Engineer: The binder covers a surface made mostly of beta strands, mixing hydrophobic and polar side chains, on the multifunctional cyclase-dehydratase-3-O-methyl transferase TcmN.

The target sequence is: MFETYNSVFINENIDKIFRITNDLERWPEMFDEYTKVKILSQIGKRVSFEITNEQSNSWCSSRIIDEKSYVATAEREDPLFPFKYMQIVWSYKCVNGGTEMIWAQYFDTDEKANLEGDKVIQLINEHSQKNMINMKQLIESGKLS

The starting minibinder, 63 residues long, is: ETLVEFIQRILRRKLGKKFRPHLKRVLENFIENTDDEEPLEEGEEIYKEFFPNSFFFRRRRRR

Analyst: All structures and binding changes here are computed predictions, not measurements.

Engineer: Binder Arg9, in helix 1, forms a salt bridge with target Glu75. Does binding rise after Arg9 to Tyr?

Analyst: No, predicted binding falls sharply. No reliable bound structure emerges, possibly because neutral tyrosine cannot replace the charge pair.

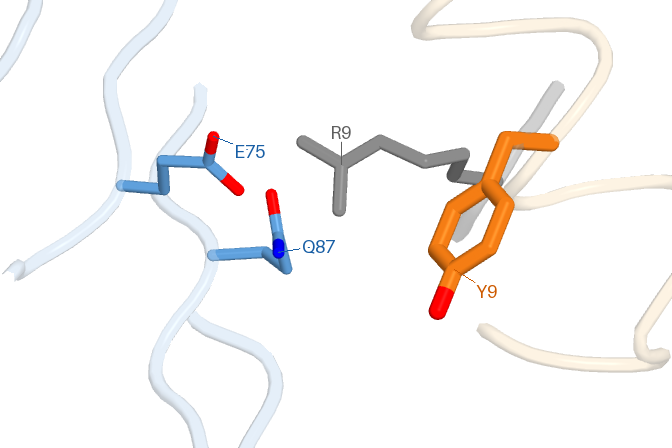
Arg9 to Tyr, with the old side chain gray, the new one orange, and target Glu75 and Gln87 blue. These views use one predicted model apiece and draw its polar contacts as dashes; the description keeps to bonds found in a majority of the models.

Engineer: Would Arg9 to Met be preferred over the current lead?

Analyst: No, the lead is predicted to bind better. Methionine only grazes target Glu75 and Gln87, suggesting that a long, flexible side chain also needs the charge.

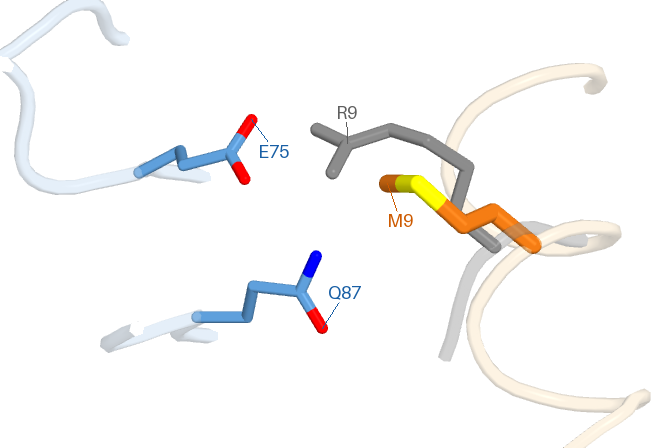
Arg9 to Met, beside target Glu75 and Gln87.

Engineer: Binder Lys14, in a loop, brushes target Met1 and Glu3. Is binding preserved with Lys14 to Tyr?

Analyst: Yes, essentially preserved in the prediction. Tyrosine rests against target Met1 and Tyr106 and hydrogen-bonds to Glu3, but these contacts bring no clear gain, so lysine stays.

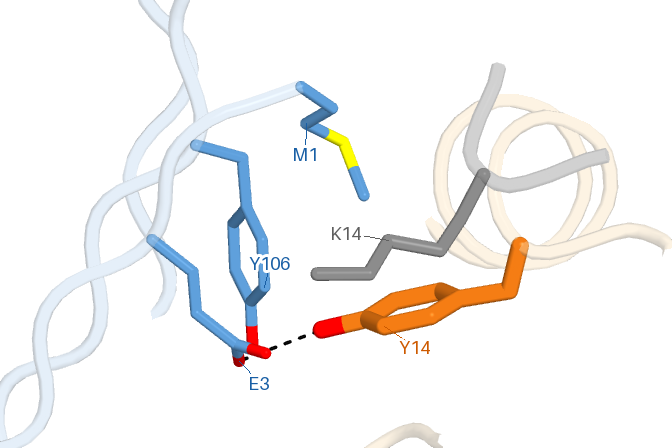
Lys14 to Tyr, with target Met1, Glu3 and Tyr106.

Engineer: Binder Leu3, in helix 1, sits against target Asp66 and Val71. Does Leu3 to Phe raise binding?

Analyst: No, modelled binding falls. The ring meets target Val71 and Thr73, while binder Ile7 and Val26 lose their contacts with target valines. The extra bulk may disturb neighboring packing.

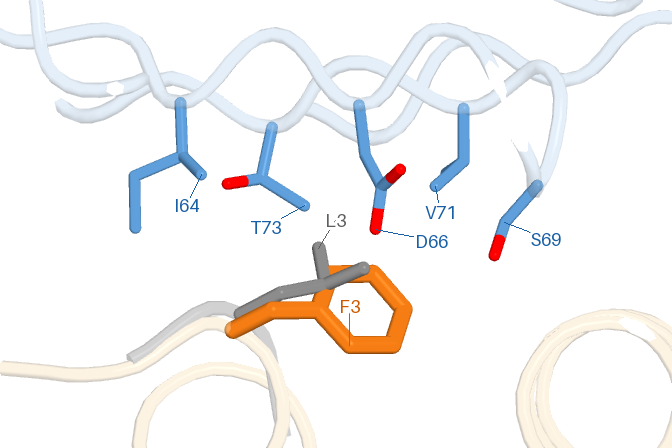
Leu3 to Phe, with target Asp66, Val71 and Thr73.

Engineer: Would Leu3 to Tyr be preferred over the current lead?

Analyst: No, the lead is expected to bind far better. Tyrosine touches target Ile64, Asp66, Val71 and Thr73 and hydrogen-bonds to Asp66 and Ser69. Those contacts don't explain the drop, though both rings may fit poorly here.

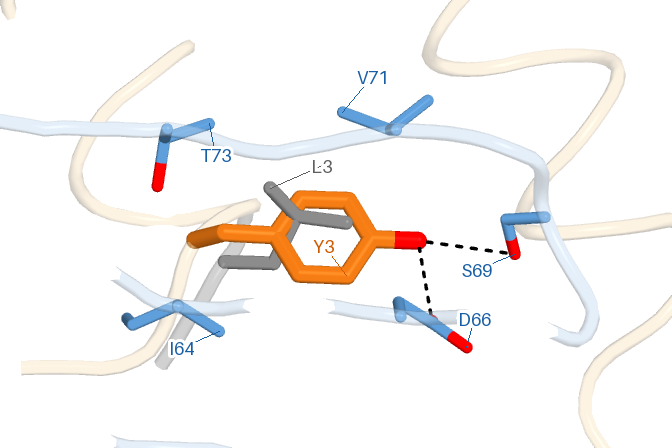
Leu3 to Tyr, with target Ile64, Asp66, Ser69 and Val71.

Engineer: Binder His22, in helix 2, contacts target Tyr5, Val89 and Ile102 and hydrogen-bonds to Ser91. Does His22 to Ser preserve binding?

Analyst: No, predicted binding is reduced. Serine keeps target Tyr5 and hydrogen-bonds to Glu3 and Tyr106, but leaves Val89 and Ile102. It is probably too small to cover that hydrophobic patch.

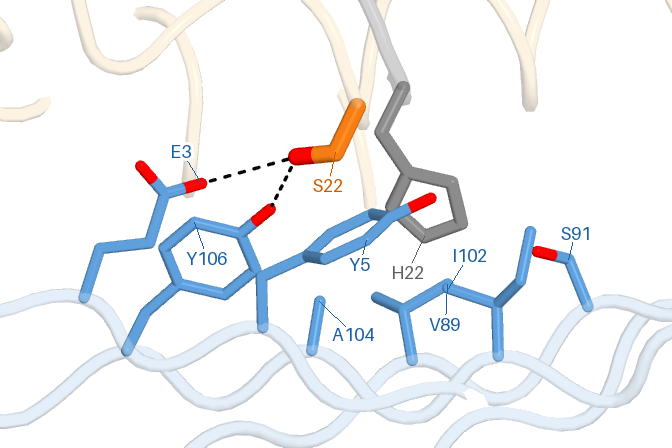
His22 to Ser, with target Glu3, Tyr5, Val89, Ile102 and Tyr106.

Engineer: Binder Arg13, in a loop, lies against target Met1 and Tyr85 and hydrogen-bonds to Gln87. Does binding rise after Arg13 to Ile?

Analyst: No, computed binding falls steeply. Isoleucine touches target Met1 and Tyr106, but the hydrogen bond goes, and binder Phe6 and Ile7 lose contacts. Arginine's reach and polar tip likely help seat helix 1.

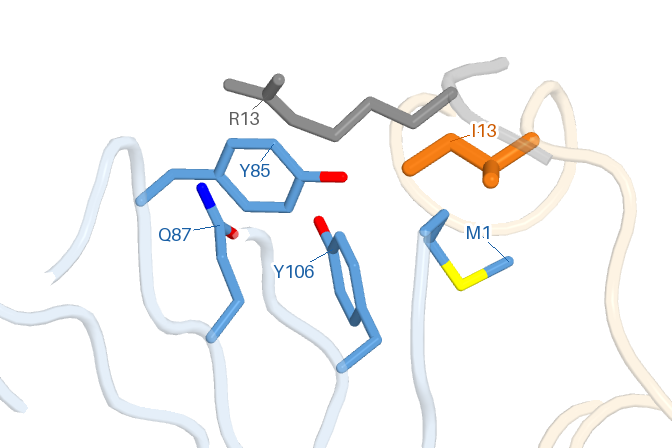
Arg13 to Ile, with target Met1, Tyr85, Gln87 and Tyr106.

Engineer: Back at the binder histidine over target Val89 and Ile102, would His22 to Lys be preferred?

Analyst: No, the current lead is predicted to bind far better. This design has no dependable placement, perhaps because burying a charge against hydrophobic residues is costly.

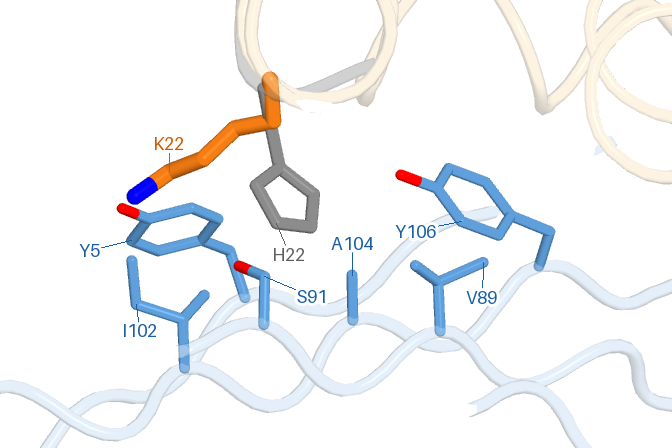
His22 to Lys, overlaid on the earlier design's pose, with target Tyr5, Val89 and Ile102.

Engineer: Binder Ile10, in helix 1, contacts target Gln87 and Tyr106. Is binding preserved with Ile10 to Ala?

Analyst: No, it is reduced in the model. Alanine scarcely reaches target Gln87, and nearby contacts rearrange. Trimming the side chain probably leaves a gap.

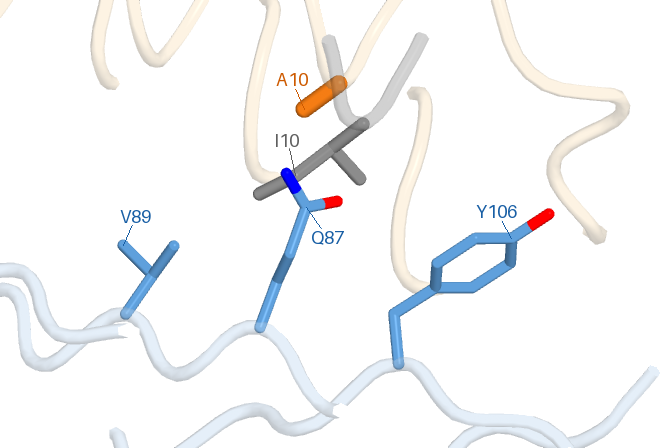
Ile10 to Ala, with target Gln87, Val89 and Tyr106.

Engineer: Binder His22 still has its hydrogen bond to target Ser91. Does binding rise after His22 to Phe?

Analyst: Yes, predicted binding rises, and this design becomes the current lead. Phenylalanine covers target Tyr5, Val89, Ser91, Ile102 and Ala104. Given the serine and lysine results, nonpolar coverage seems worth more here than the lost hydrogen bond.

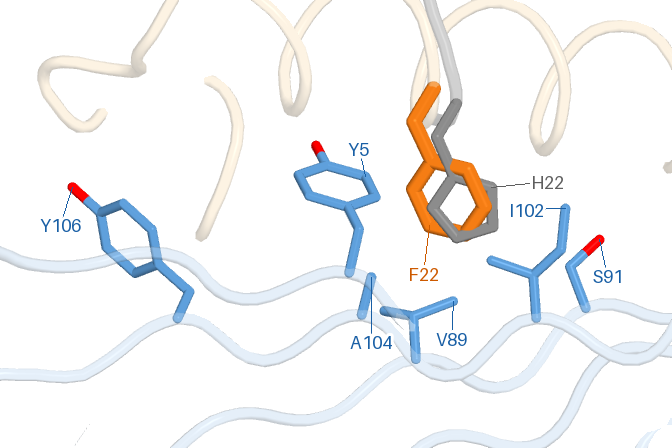
His22 to Phe, with target Tyr5, Val89, Ser91, Ile102 and Ala104.

Engineer: Binder Gly16, in a loop, hydrogen-bonds through its backbone to target Glu3. Would Gly16 to Ser be preferred over the new lead?

Analyst: No, neither is predicted to bind better, so glycine stays. Serine keeps that bond and adds a side-chain bond to the same glutamate, which may merely replace bonds to water.

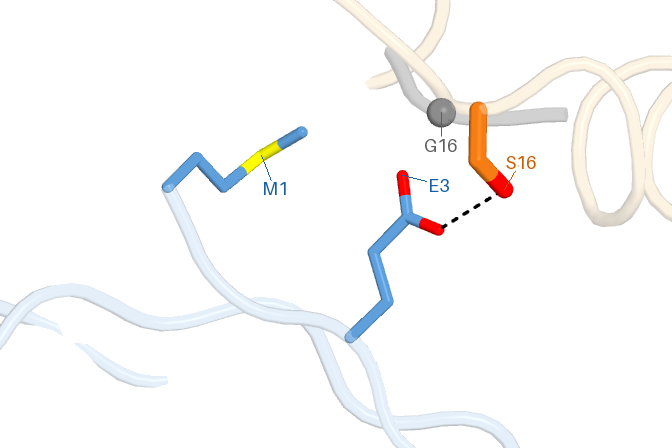
Gly16 to Ser, with target Met1 and Glu3.

Engineer: Binder Thr2, in the opening loop, skims target Ile64. Does Thr2 to Asn preserve binding?

Analyst: Yes, computed binding is essentially unchanged, and the lead stands. Asparagine makes the same glancing contact, suggesting a peripheral position.

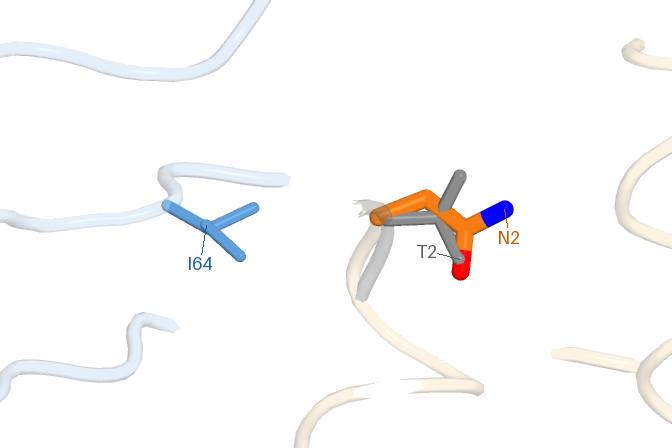
Thr2 to Asn, beside target Ile64.

Engineer: Binder Leu23, in helix 2, now only brushes target Val89. Does binding rise after Leu23 to Asn?

Analyst: No, predicted binding falls greatly, with no trustworthy bound structure. So light a contact doesn't explain that. Leucine may support the binder's own fold, which polar asparagine, a poor helix former, could unsettle.

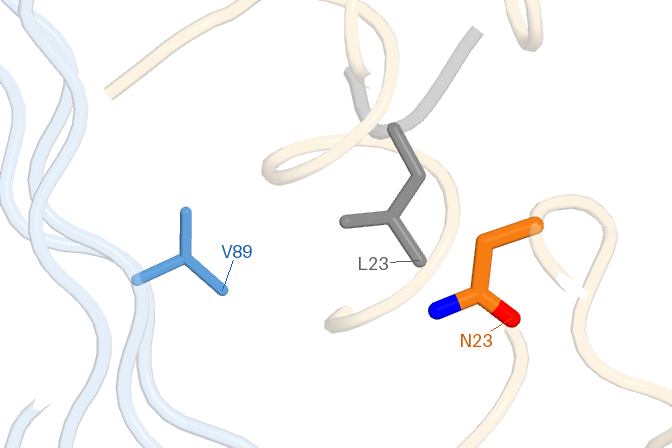
Leu23 to Asn, overlaid on the earlier design's pose, with target Val89.

Engineer: Binder Lys17, in a loop, makes no lasting target contact. Would Lys17 to Met be preferred?

Analyst: No, neither is expected to bind better, so lysine stays. Methionine also finds no steady partner, which likely explains the tie.

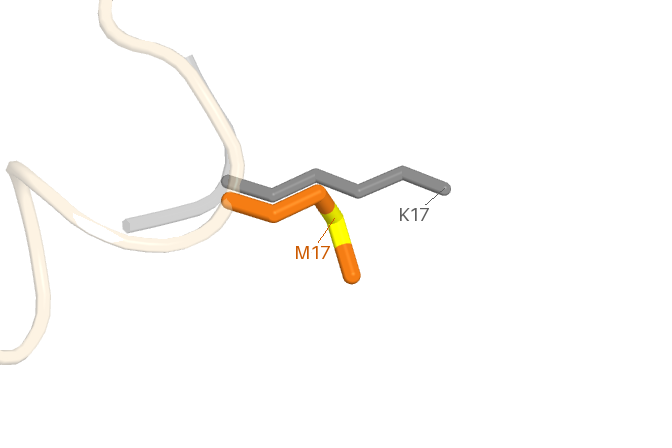
Lys17 to Met, with no target residue close enough to draw.

Engineer: Binder Phe19, in helix 2, contacts target Glu3, Ala104, Gln105 and Tyr106. Is binding preserved with Phe19 to His?

Analyst: Preserved and improved, by prediction, so this mutation joins Phe22 in the current lead. Histidine lies against target Glu3, Thr4, Tyr5 and Tyr106 and hydrogen-bonds to Tyr106. A polar ring plausibly suits these polar neighbors, although contacts also shift elsewhere.

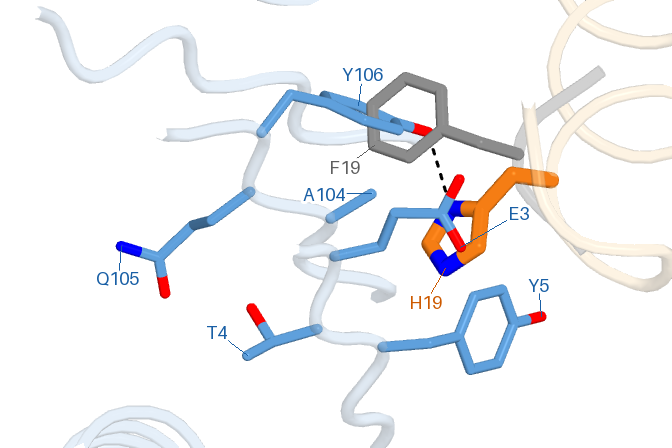
Phe19 to His, with target Glu3, Thr4, Tyr5 and Tyr106.

Engineer: Binder Leu3 now touches target Ile64, Asp66 and Val71. Does Leu3 to Val raise binding?

Analyst: No, modelled binding falls. Valine contacts target Val71 and Thr73 but loses Ile64 and Asp66. With larger and smaller replacements both faring worse, leucine's shape appears to matter.

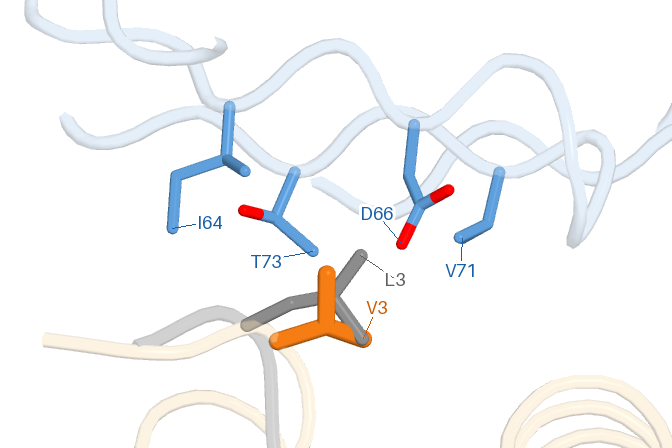
Leu3 to Val, with target Ile64, Asp66, Val71 and Thr73.

Engineer: Binder Asn33, in helix 2, rests against target Lys68. Would Asn33 to Arg be preferred over the current lead?

Analyst: No, neither has a predicted advantage, so asparagine stays. Arginine spans target Lys68, Ser69 and Tyr70 and hydrogen-bonds to the Lys68 backbone. Contacts lost by binder Glu1 and Phe6 may offset that.

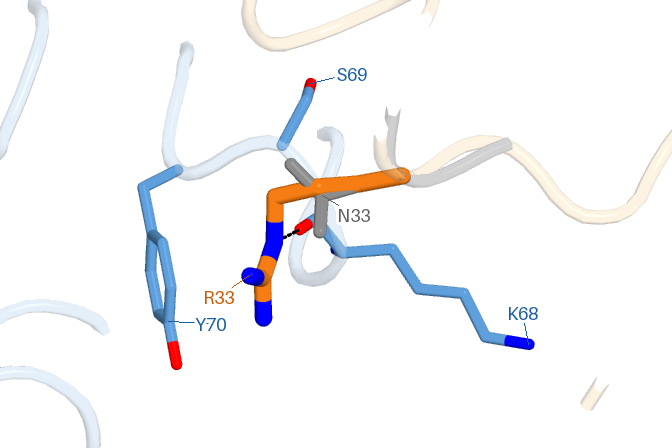
Asn33 to Arg, with target Lys68, Ser69 and Tyr70.

Engineer: Which design is best overall?

Analyst: The one carrying His22 to Phe and Phe19 to His. It has a confidently modelled interface and is predicted to bind far better than the start.

Its sequence is: ETLVEFIQRILRRKLGKKHRPFLKRVLENFIENTDDEEPLEEGEEIYKEFFPNSFFFRRRRRR

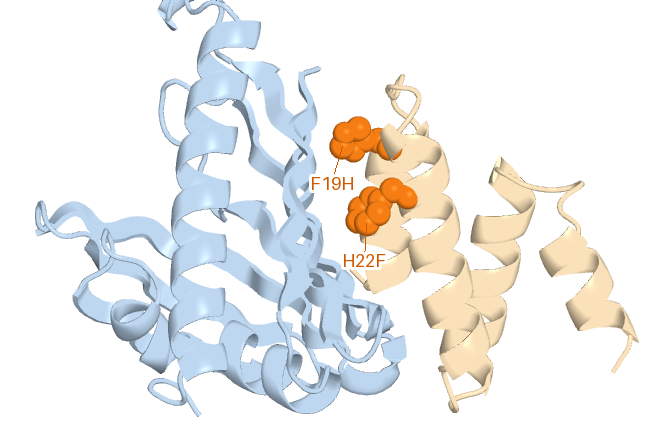
The whole final complex, with the target pale blue, the binder pale orange, and side chains that differ from the start as orange spheres.

Engineer: What does this target want from a binder?

Analyst: The predictions favor two different rings on helix 2: nonpolar Phe22 over target Val89, Ile102 and Ala104, and polar His19 beside target Glu3 and Tyr106. In and just beyond helix 1, they favor leucine's shape at position 3, a positive Arg9 facing target Glu75, hydrophobic bulk at position 10, and a long Arg13 reaching target Gln87. Binder Phe6, Ile7 and Val26 also line the interface, but no mutation tests them.

They argue against a small polar or positively charged residue at binder position 22, rings or valine at 3, alanine at 10, asparagine in place of Leu23, and giving up Arg9 or Arg13. Extra contacts at binder positions 14, 16 and 33 leave predicted binding about level, so touching more of the target is not enough on its own.